# Mutating a nanobody against a STAS domain-containing protein

Our target is a STAS domain-containing protein: MGKFILKTDSAKKIVNIELEGTFTEEDGLKSIQAYQETINPITPSEYLLDIDCRKLNVTAPDVVPLLEGCFLMFKKDGFDKVKLTLESNPVLKMQLARLGRKAGLENLDIISL

Our starting nanobody, numbered sequentially along its chain, is: EVQLLESGGGEVQPGGSLRLSCAASGFDFSSSLMSWYRQAPGKQREWVSTINYFGLTGYAESVKGRFTISRDNAKNTLYLQMSSLRAEDTAVYYCAKGRVSNRINFNTDANDYWGQGTLVTVKP

The predicted pose of the binder on its target:
Amino acid sequence: MGKFILKTDSAKKIVNIELEGTFTEEDGLKSIQAYQETINPITPSEYLLDIDCRKLNVTAPDVVPLLEGCFLMFKKDGFDKVKLTLESNPVLKMQLARLGRKAGLENLDIISL
Amino acid sequence: EVQLLESGGGEVQPGGSLRLSCAASGFDFSSSLMSWYRQAPGKQREWVSTINYFGLTGYAESVKGRFTISRDNAKNTLYLQMSSLRAEDTAVYYCAKGRVSNRINFNTDANDYWGQGTLVTVKP
């Protein structure tokens, strides 16, 4: 169902995350742990967090608390910038922008193609 | 060698409570993602609950509000507190150590290791 790919480019100071398909709550928890293990040895304030959600299918309302938790986590981690790339989806863009503002994540840039 | 040993199963009346334990050894428990699954006779194994290393939890819809997952990293032990038990909760319950990597396909890369299970029977 879902696929999660995470890579760090220490030369460019980018953490790349690619999400595809439909995530269960269980999948989300595993992804969050992989994320935390990845950022543990770096200084996030030096990095761009670049998240590609173009192939992500978001259909379940019980995913919203996990997304809010993720944005709070990104705020706490203190990335230089957080970028989300979406396929054209105005509803999702508005929803994510709202969650980012609620979490106080002021350095969030949402790009809808 | 990774070992996961469940305990705490047994017979209980509807509405009753049980606490399951999973004693873990052979790996760094405190940094691991841990889950409970269950399998009723003739059914596929289903996810019940997951807890990650910093305490974030998730639950299957069928158990939300009734089951609580927790961990004690000092004792290398995973717990499942079950309350308001129902006949449909009758199953063998399994402790599992999650596989976590920077590349995961959730269709195939779910869990590394499983315990042998503990039986929970809810009978009037």
């Amino acid at each position: 169902m879902g696929k999660f790919i995470l890579k760090t480019d220490s030369a460019k100071k980018i953490v790349n995350i690619e999400l595809e398909g439909t995530f269960t709550e269980e999948d989300g928890l595993k992804s969050i742990q992989a994320y935390q293990e990845t950022i543990n040895p770096i200084t996030p304030s030096e990095y761009l967090l670049d998240i590609d959600c173009r192939k992500l299918n978001v259909t379940a309302p019980d995913v919203v608390p996990l997304l809010e938790g993720c944005f709070l986590m990104f705020k706490k981690d203190g990335f230089d910038k957080v970028k989300l790339t979406l396929e054209s989806n105005p509803v999702l863009k508005m929803q994510l922008a709202r969650l980012g503002r609620k979490a106080g994540l002021e350095n969030l840039d949402i790009i809808s193609l | 060698e990774v070992q996961l040993l469940e305990s705490g199963g047994g017979e209980v009346q509807p509405g009753g409570s049980l606490r399951l334990s999973c004693a873990a050894s052979g790996f760094d428990f405190s940094s691991s993602l841990m889950s409970w699954y269950r399998q009723a006779p003739g059914k596929q194994r289903e996810w019940v609950s997951t807890i990650n290393y910093f305490g974030l939890t998730g639950y299957a819809e069928s158990v939300k509000g009734r089951f609580t997952i927790s961990r004690d990293n000092a004792k290398n032990t995973l717990y499942l507190q079950m309350s308001s038990l129902r006949a449909e909760d009758t199953a063998v319950y399994y402790c599992a150590k999650g596989r976590v990597s920077n590349r995961i396909n959730f269709n195939t890369d779910a869990n590394d290791y499983w315990g042998q299970g503990t039986l929970v029977t809810v009978k009037p």

Every structure and binding effect here is inferred by computation, not observed in an experiment.

## T50V, R103S and F106G

We begin with T50 in the nanobody's CDR2, which rests on target L29. In CDR3, R103 lies against target I5, while F106 hydrogen-bonds to target G2, backbone to backbone, and contacts F4, F23, D27 and K30.

We examine binding, and the prediction is a large loss relative to the template, our best design so far. No reliable binding pose emerges. Stripping away the F106 side chain is a plausible cause, though we cannot separate the mutations.

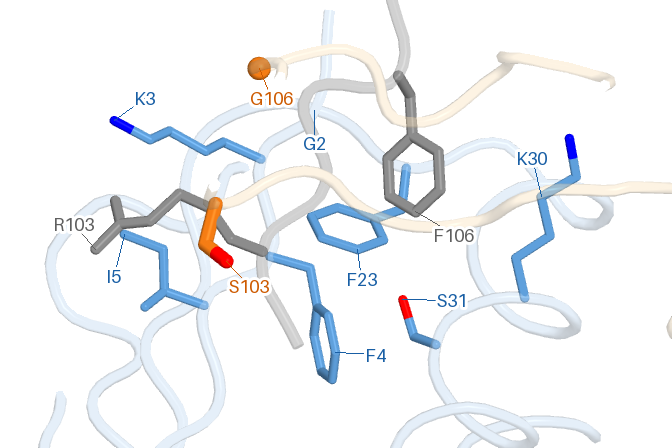
F106G and R103S on the template's pose near target G2, F4, I5 and F23, with old side chains gray, new ones orange and target residues blue. The close-ups each come from a single predicted structure, whose polar contacts are dashed; the description keeps to bonds found in a majority of the models.

## G58Y, S101G and F106L

G58 in CDR2 grazes target E25 and L29, and S101 in CDR3 grazes target F4 and A34. F106, beside target F23, now becomes leucine.

Predicted binding deteriorates sharply versus the template. The variant has no dependable pose, perhaps because tyrosine needs room that glycine does not.

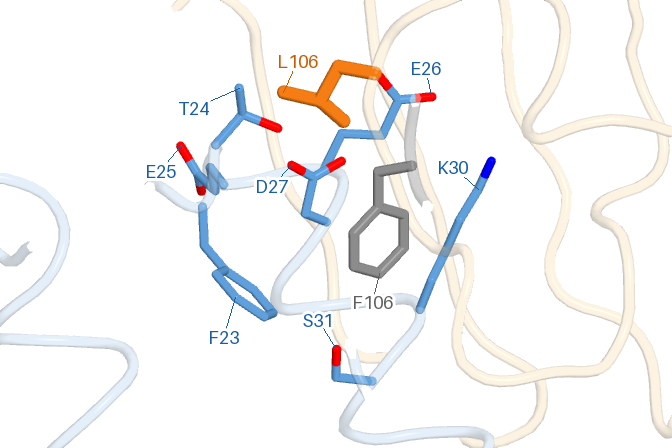
F106L, overlaid on the template's pose, near target F23, D27 and K30.

## S31D, F54E and N102L

The nanobody's S31, in CDR1, makes a backbone hydrogen bond with target Q33. F54 in CDR2 covers target I32 and Q36, and N102 in CDR3 pairs backbones with target L6.

With these mutations, binding would probably be severely compromised. We get no trustworthy contacts, but trading an aromatic ring for a carboxylate may be costly beside the hydrophobic target I32.

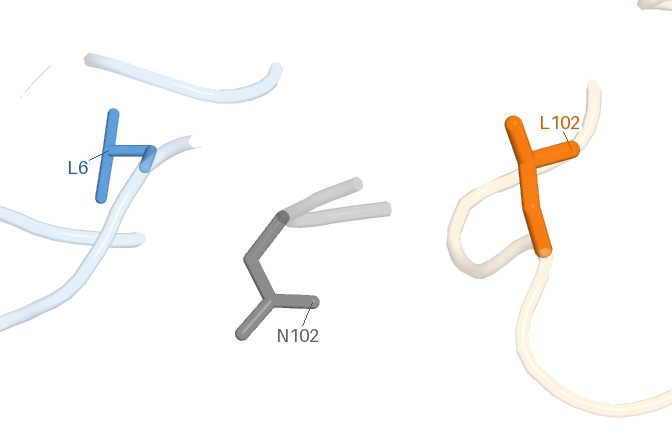
N102L, overlaid on the template's pose, beside target L6.

## G58Y, F106L and N111Q

Again we replace G58, near target E25 and L29, and F106, against target F23. This time we also change N111 in CDR3, which brushes target K30.

This binder is a much weaker predicted hit than the template and cannot be placed reliably. Keeping S101 offers no rescue, so suspicion falls on the repeated pair of mutations.

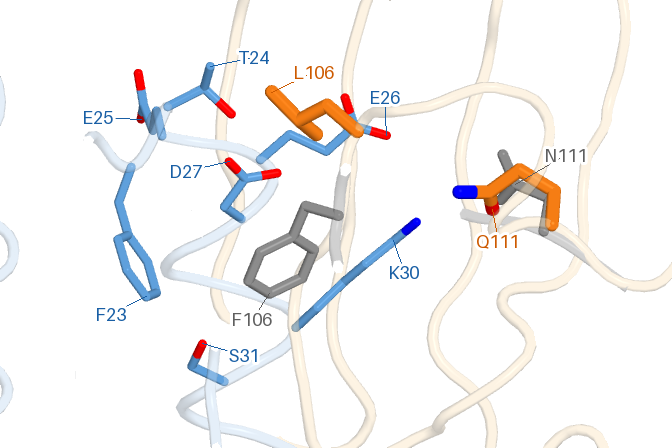
F106L and N111Q on the template's pose, near target F23, D27 and K30.

## Y53S, I104F and N107G

Y53 in CDR2 leans on target Q33 and Q36. In CDR3, I104 pairs its backbone with target F4, and N107 touches target M1.

Here the computed result is a large gain in binding, and this variant becomes the template.

S53 hydrogen-bonds to target Q33 through both backbone and side chain. F104 keeps the backbone pairing and adds packing against target F4, K30 and S31, while G107 makes a backbone hydrogen bond to target D27. Nearby, F106 trades target K30 for K3, and A110 settles against K30. The new ring may fill space between the target's strand and helix, and serine suits a polar glutamine, but the mutations share the credit.

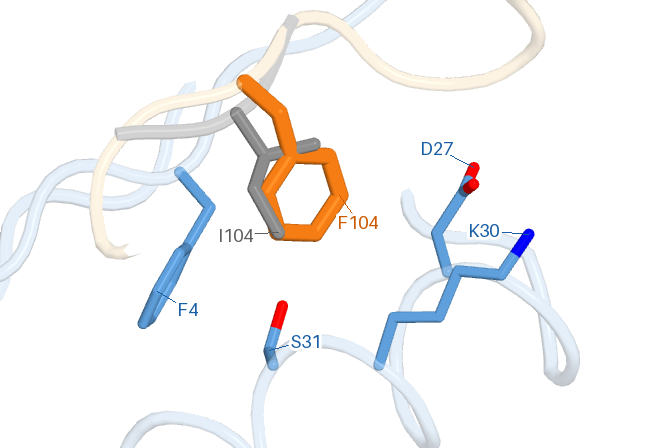
I104F among target F4, D27, K30 and S31.

## N102A, R103T and N111F

N102 pairs with target L6, and R103 lies on target I5, close to the like charge of K7. N111 has no lasting contact.

Modelled binding deteriorates versus the template. A102 preserves the contacts with L6 and F111 finds no steady partner, but T103 only skims target F4, I5 and L6. Lost packing may outweigh any relief from charge repulsion.

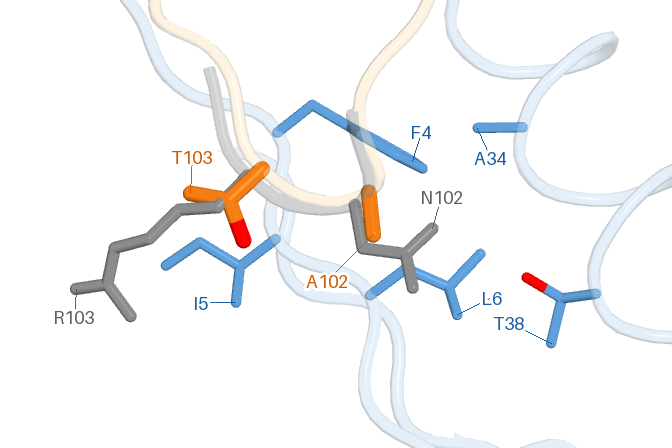
N102A and R103T beside target F4, I5 and L6.

## S53N, T57G and F104I

S53 hydrogen-bonds to target Q33, T57 in CDR2 grazes target E25 and L29, and F104 sits against target F4, K30 and S31.

If we made these mutations, binding would probably suffer greatly. No convincing pose remains. We have altered two recently improved contacts, a likely cost, and glycine may also loosen CDR2.

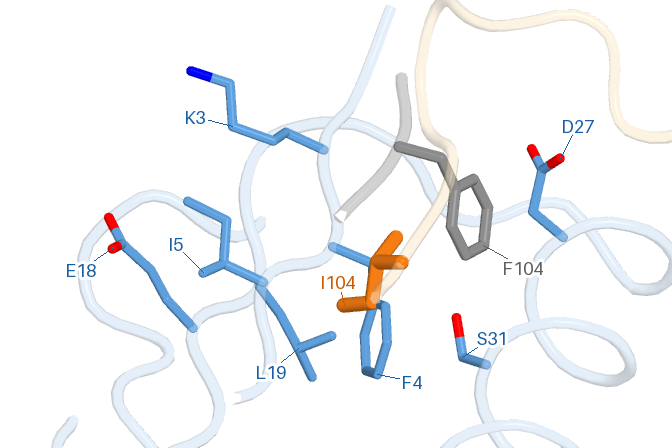
F104I on the template's pose, near target F4, D27 and S31.

## R99K, R103I and N105D

These all sit in CDR3. R99 has no persistent partner, R103 rests on target I5, and N105 brushes target G2 and K3.

This binder is a far weaker hit in the prediction. I103 still contacts I5, K99 stays unengaged, and D105 grazes G2. Elsewhere, V100, F104 and F106 lose their packing with target A34, S31 and K3, respectively, suggesting that the whole loop sits less snugly.

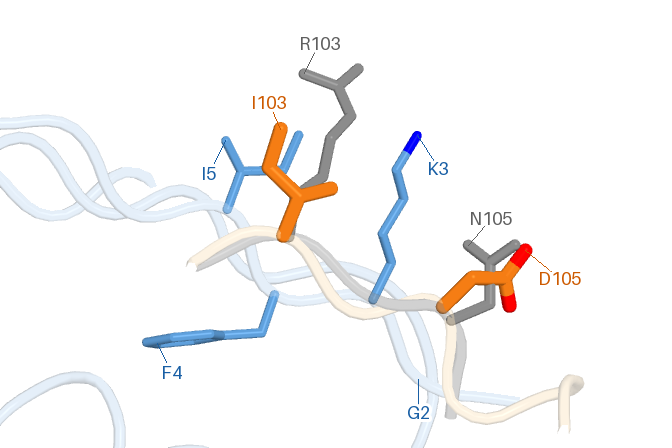
R103I and N105D along target G2, K3, F4 and I5.

## L33V, N52H and N102V

L33 in CDR1 contacts target K30 and Q33. N52 in CDR2 touches that same Q33 and hydrogen-bonds to target Q36, while N102 pairs with target L6.

When we examine binding, the prediction is a heavy loss, with no reliable pose. Valine at 33 may fall short of the helix, or histidine may disturb the hydrogen bond, but we lack contacts to decide.

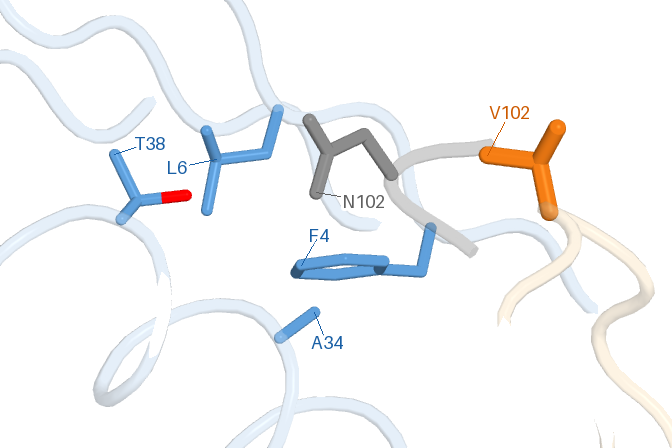
N102V on the template's pose, near target F4, L6, A34 and T38.

## T57I, S101T and A110D

T57 lightly touches target E25 and L29, as S101 does target F4 and A34. A110 in CDR3 rests against target K30.

Predicted binding improves over the template, and we carry all three mutations forward.

The new residues make only glancing contacts: I57 with target E25 and L29, T101 with A34, and D110 with K30. The nanobody's framework W47, however, gains packing against target L29. That may help, as may an acid near a lysine, although no salt bridge appears.

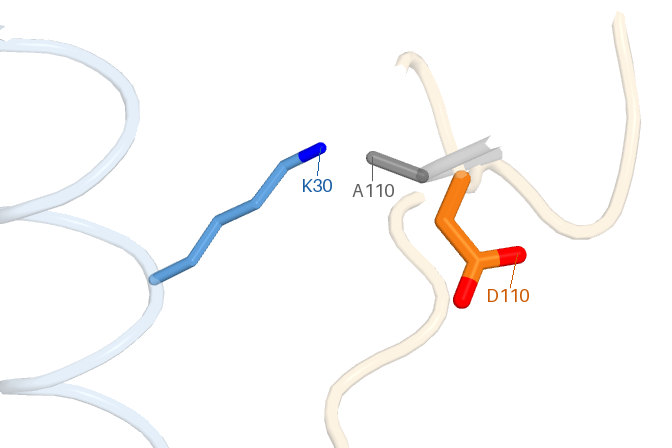
A110D beside target K30.

## N102G, R103T and G107P

N102 and R103 lie along target L6 and I5. In the current template, G107 has no steady contact.

With these mutations, binding would probably be badly compromised. G102 loses the backbone pairing, T103 hydrogen-bonds to the backbone of target L6 instead of covering I5, and P107 grazes target M1. W47 also loses its packing with target L29, and F104 with K30. Glycine and proline may reshape a loop that needs to follow the target's strand.

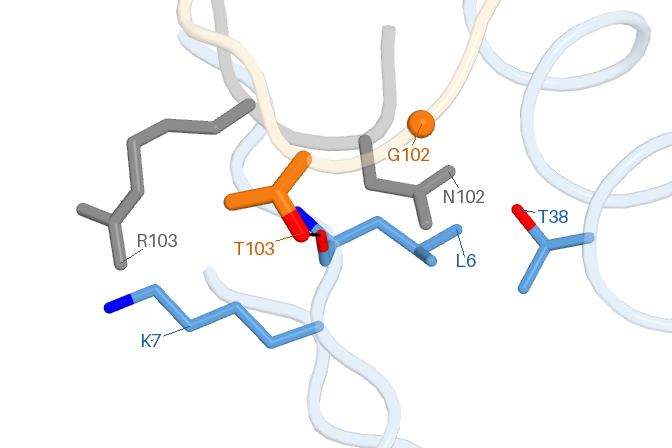
R103T and N102G near target L6, K7 and T38, with the template overlaid on the variant's pose.

## L56V, F104W and G107Y

L56 in CDR2 covers target L29 and I32. F104 pairs with target F4 and contacts K30, while G107 has no regular partner.

This binder is a weaker predicted hit, and it docks differently. W104 now meets target E25, G28, L29, P65 and L66, Y107 reaches target K76, and V56 only skims the helix. The larger rings may not fit the original arrangement.

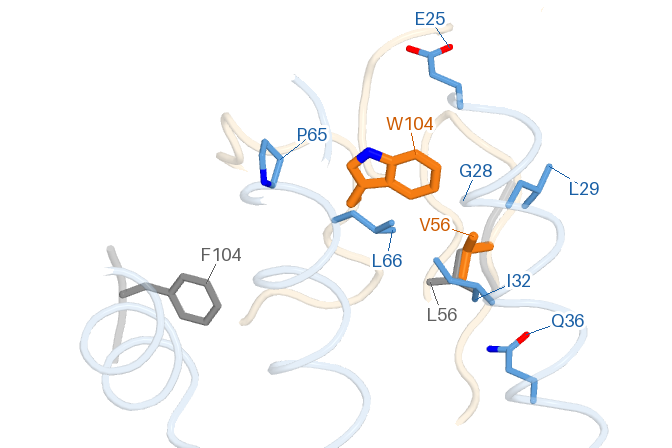
F104W and L56V near target L29, I32, P65 and L66, with the template overlaid on the variant's pose.

## I57V, G58Y and N105D

I57 and G58 both graze target E25 and L29, and N105 lightly touches target G2 and K3.

The computed result for binding is a large loss, without a dependable pose. All three variants carrying G58Y have behaved this way, which suggests crowding against the helix, although we have not seen that mutation alone.

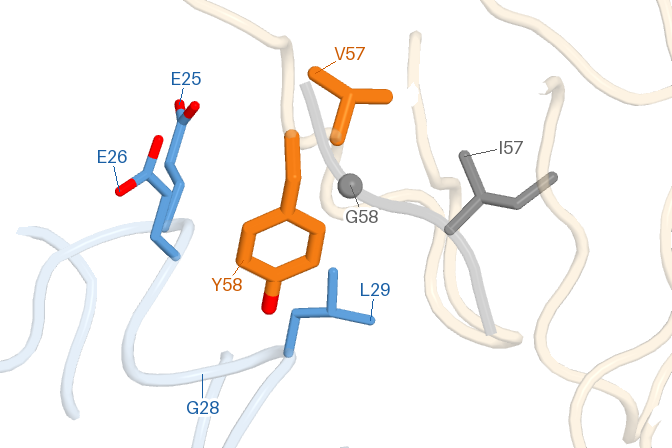
G58Y and I57V near target E25, E26, G28 and L29.

## N102E, N105D and F106L

N102 pairs with target L6, and N105 brushes target G2 and K3. F106 pairs with G2 and also contacts target K3, F23 and D27.

Predicted binding holds about steady, and we keep the template. E102 and L106 preserve the backbone bonds and packing, while D105 remains peripheral. Leucine apparently can stand in for the ring, which points further toward G58Y in the earlier variants containing both mutations.

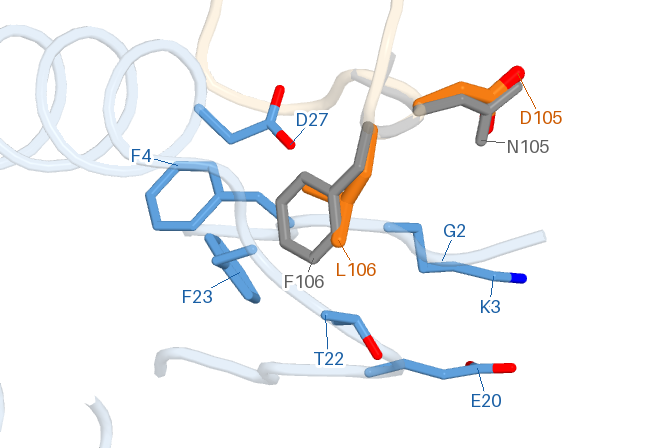
F106L and N105D near target G2, K3, F23 and D27.

## T50Y, S53H and L56H

Back in CDR2, T50 touches target L29, S53 hydrogen-bonds to target Q33, and L56 covers target L29 and I32.

If we made these mutations, binding would probably be greatly weakened. No credible pose emerges. Tyrosine may crowd target L29, and a polar histidine at 56 seems poorly matched to that hydrophobic patch.

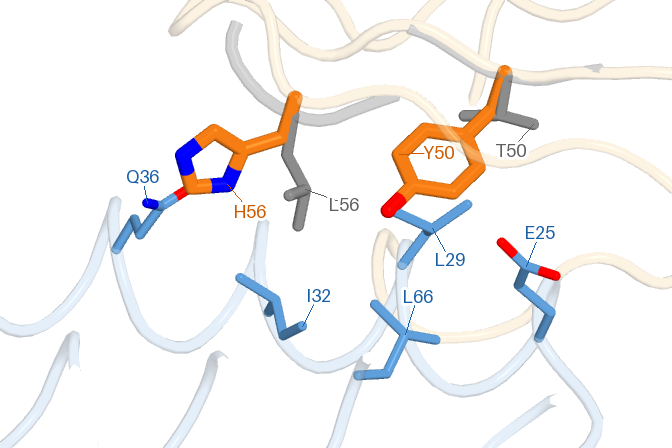
L56H and T50Y on the template's pose, near target E25, L29 and I32.

## L56V, Y59K and T108V

L56 rests on target L29 and I32, and Y59 in CDR2 grazes target E25. T108 in CDR3 has no lasting contact.

This binder is a much weaker predicted hit. Yet V56 keeps the same partners, K59 still grazes E25, and V108 remains unengaged. The contacts do not explain the loss.

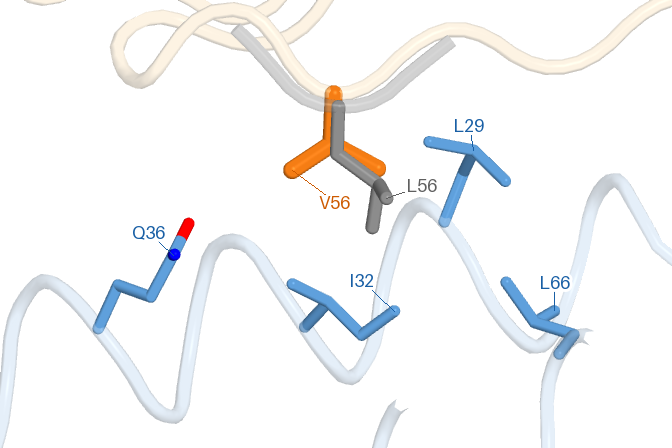
L56V beside target L29, I32, Q36 and L66.

## S53N, F104I and N105D

S53 bonds to target Q33, F104 lies against target F4 and K30, and N105 skims target G2 and K3.

We examine binding, and the prediction is a steep loss with no reliable pose. S53N and F104I have now fared badly together twice, whereas N105D has been tolerated once, so the pair is the likelier cause.

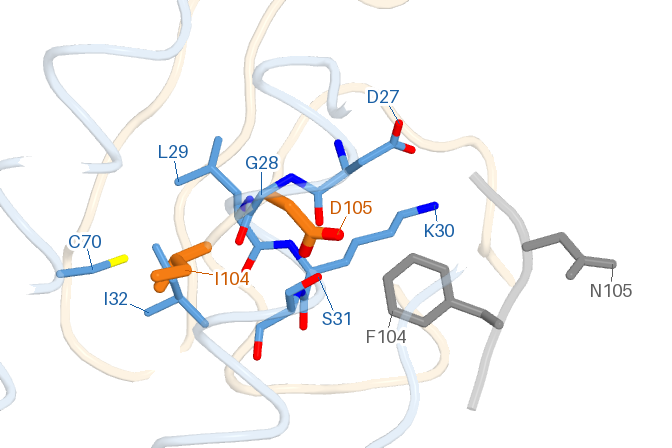
F104I and N105D on the template's pose, near target D27, K30 and S31.

## The design with Y53S, T57I, S101T, I104F, N107G and A110D

Our best design carries these six mutations. Its interface is modelled with confidence, and it is predicted to bind far better than the starting nanobody.

Its sequence is: EVQLLESGGGEVQPGGSLRLSCAASGFDFSSSLMSWYRQAPGKQREWVSTINSFGLIGYAESVKGRFTISRDNAKNTLYLQMSSLRAEDTAVYYCAKGRVTNRFNFGTDDNDYWGQGTLVTVKP

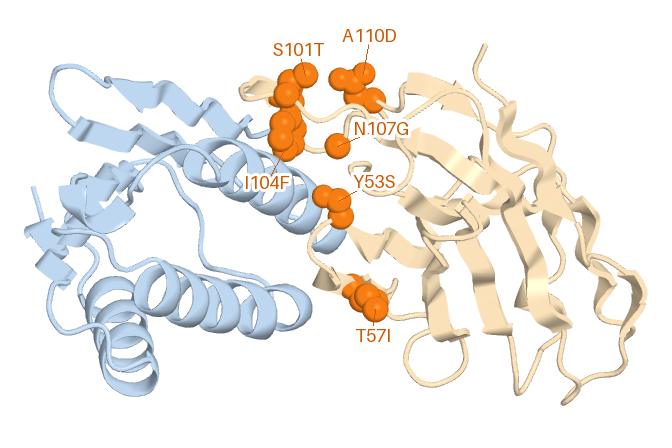
The whole final complex, with the target pale blue, the nanobody pale orange and the mutated side chains as orange spheres.

## What this target wants from a binder

The predictions favor a CDR3 that runs along the target's N-terminal strand, with positions 102, 104 and 106 pairing backbones with target L6, F4 and G2. They favor phenylalanine at 104 and a substantial hydrophobic residue, phenylalanine or leucine, at 106. Asparagine or glutamate serves at 102, and arginine at 103 is worth keeping against target I5, since every variant replacing it fares worse.

On the target's helix, they favor hydrophobic cover for L29 and I32, supplied by the nanobody's W47, T50 and L56. Around target Q33 and Q36, they favor the small polar N52 and S53, flanked by L33 and F54. Framework Y37 hydrogen-bonds to target E26, and K64 forms a salt bridge with target E25, though neither is varied here.

The predictions discourage bulk at 50 and 58, glycine at 102 or 106, a shorter or polar residue at 56, and replacing S53 and F104 together. Because every variant combines mutations, each of these preferences remains an inference.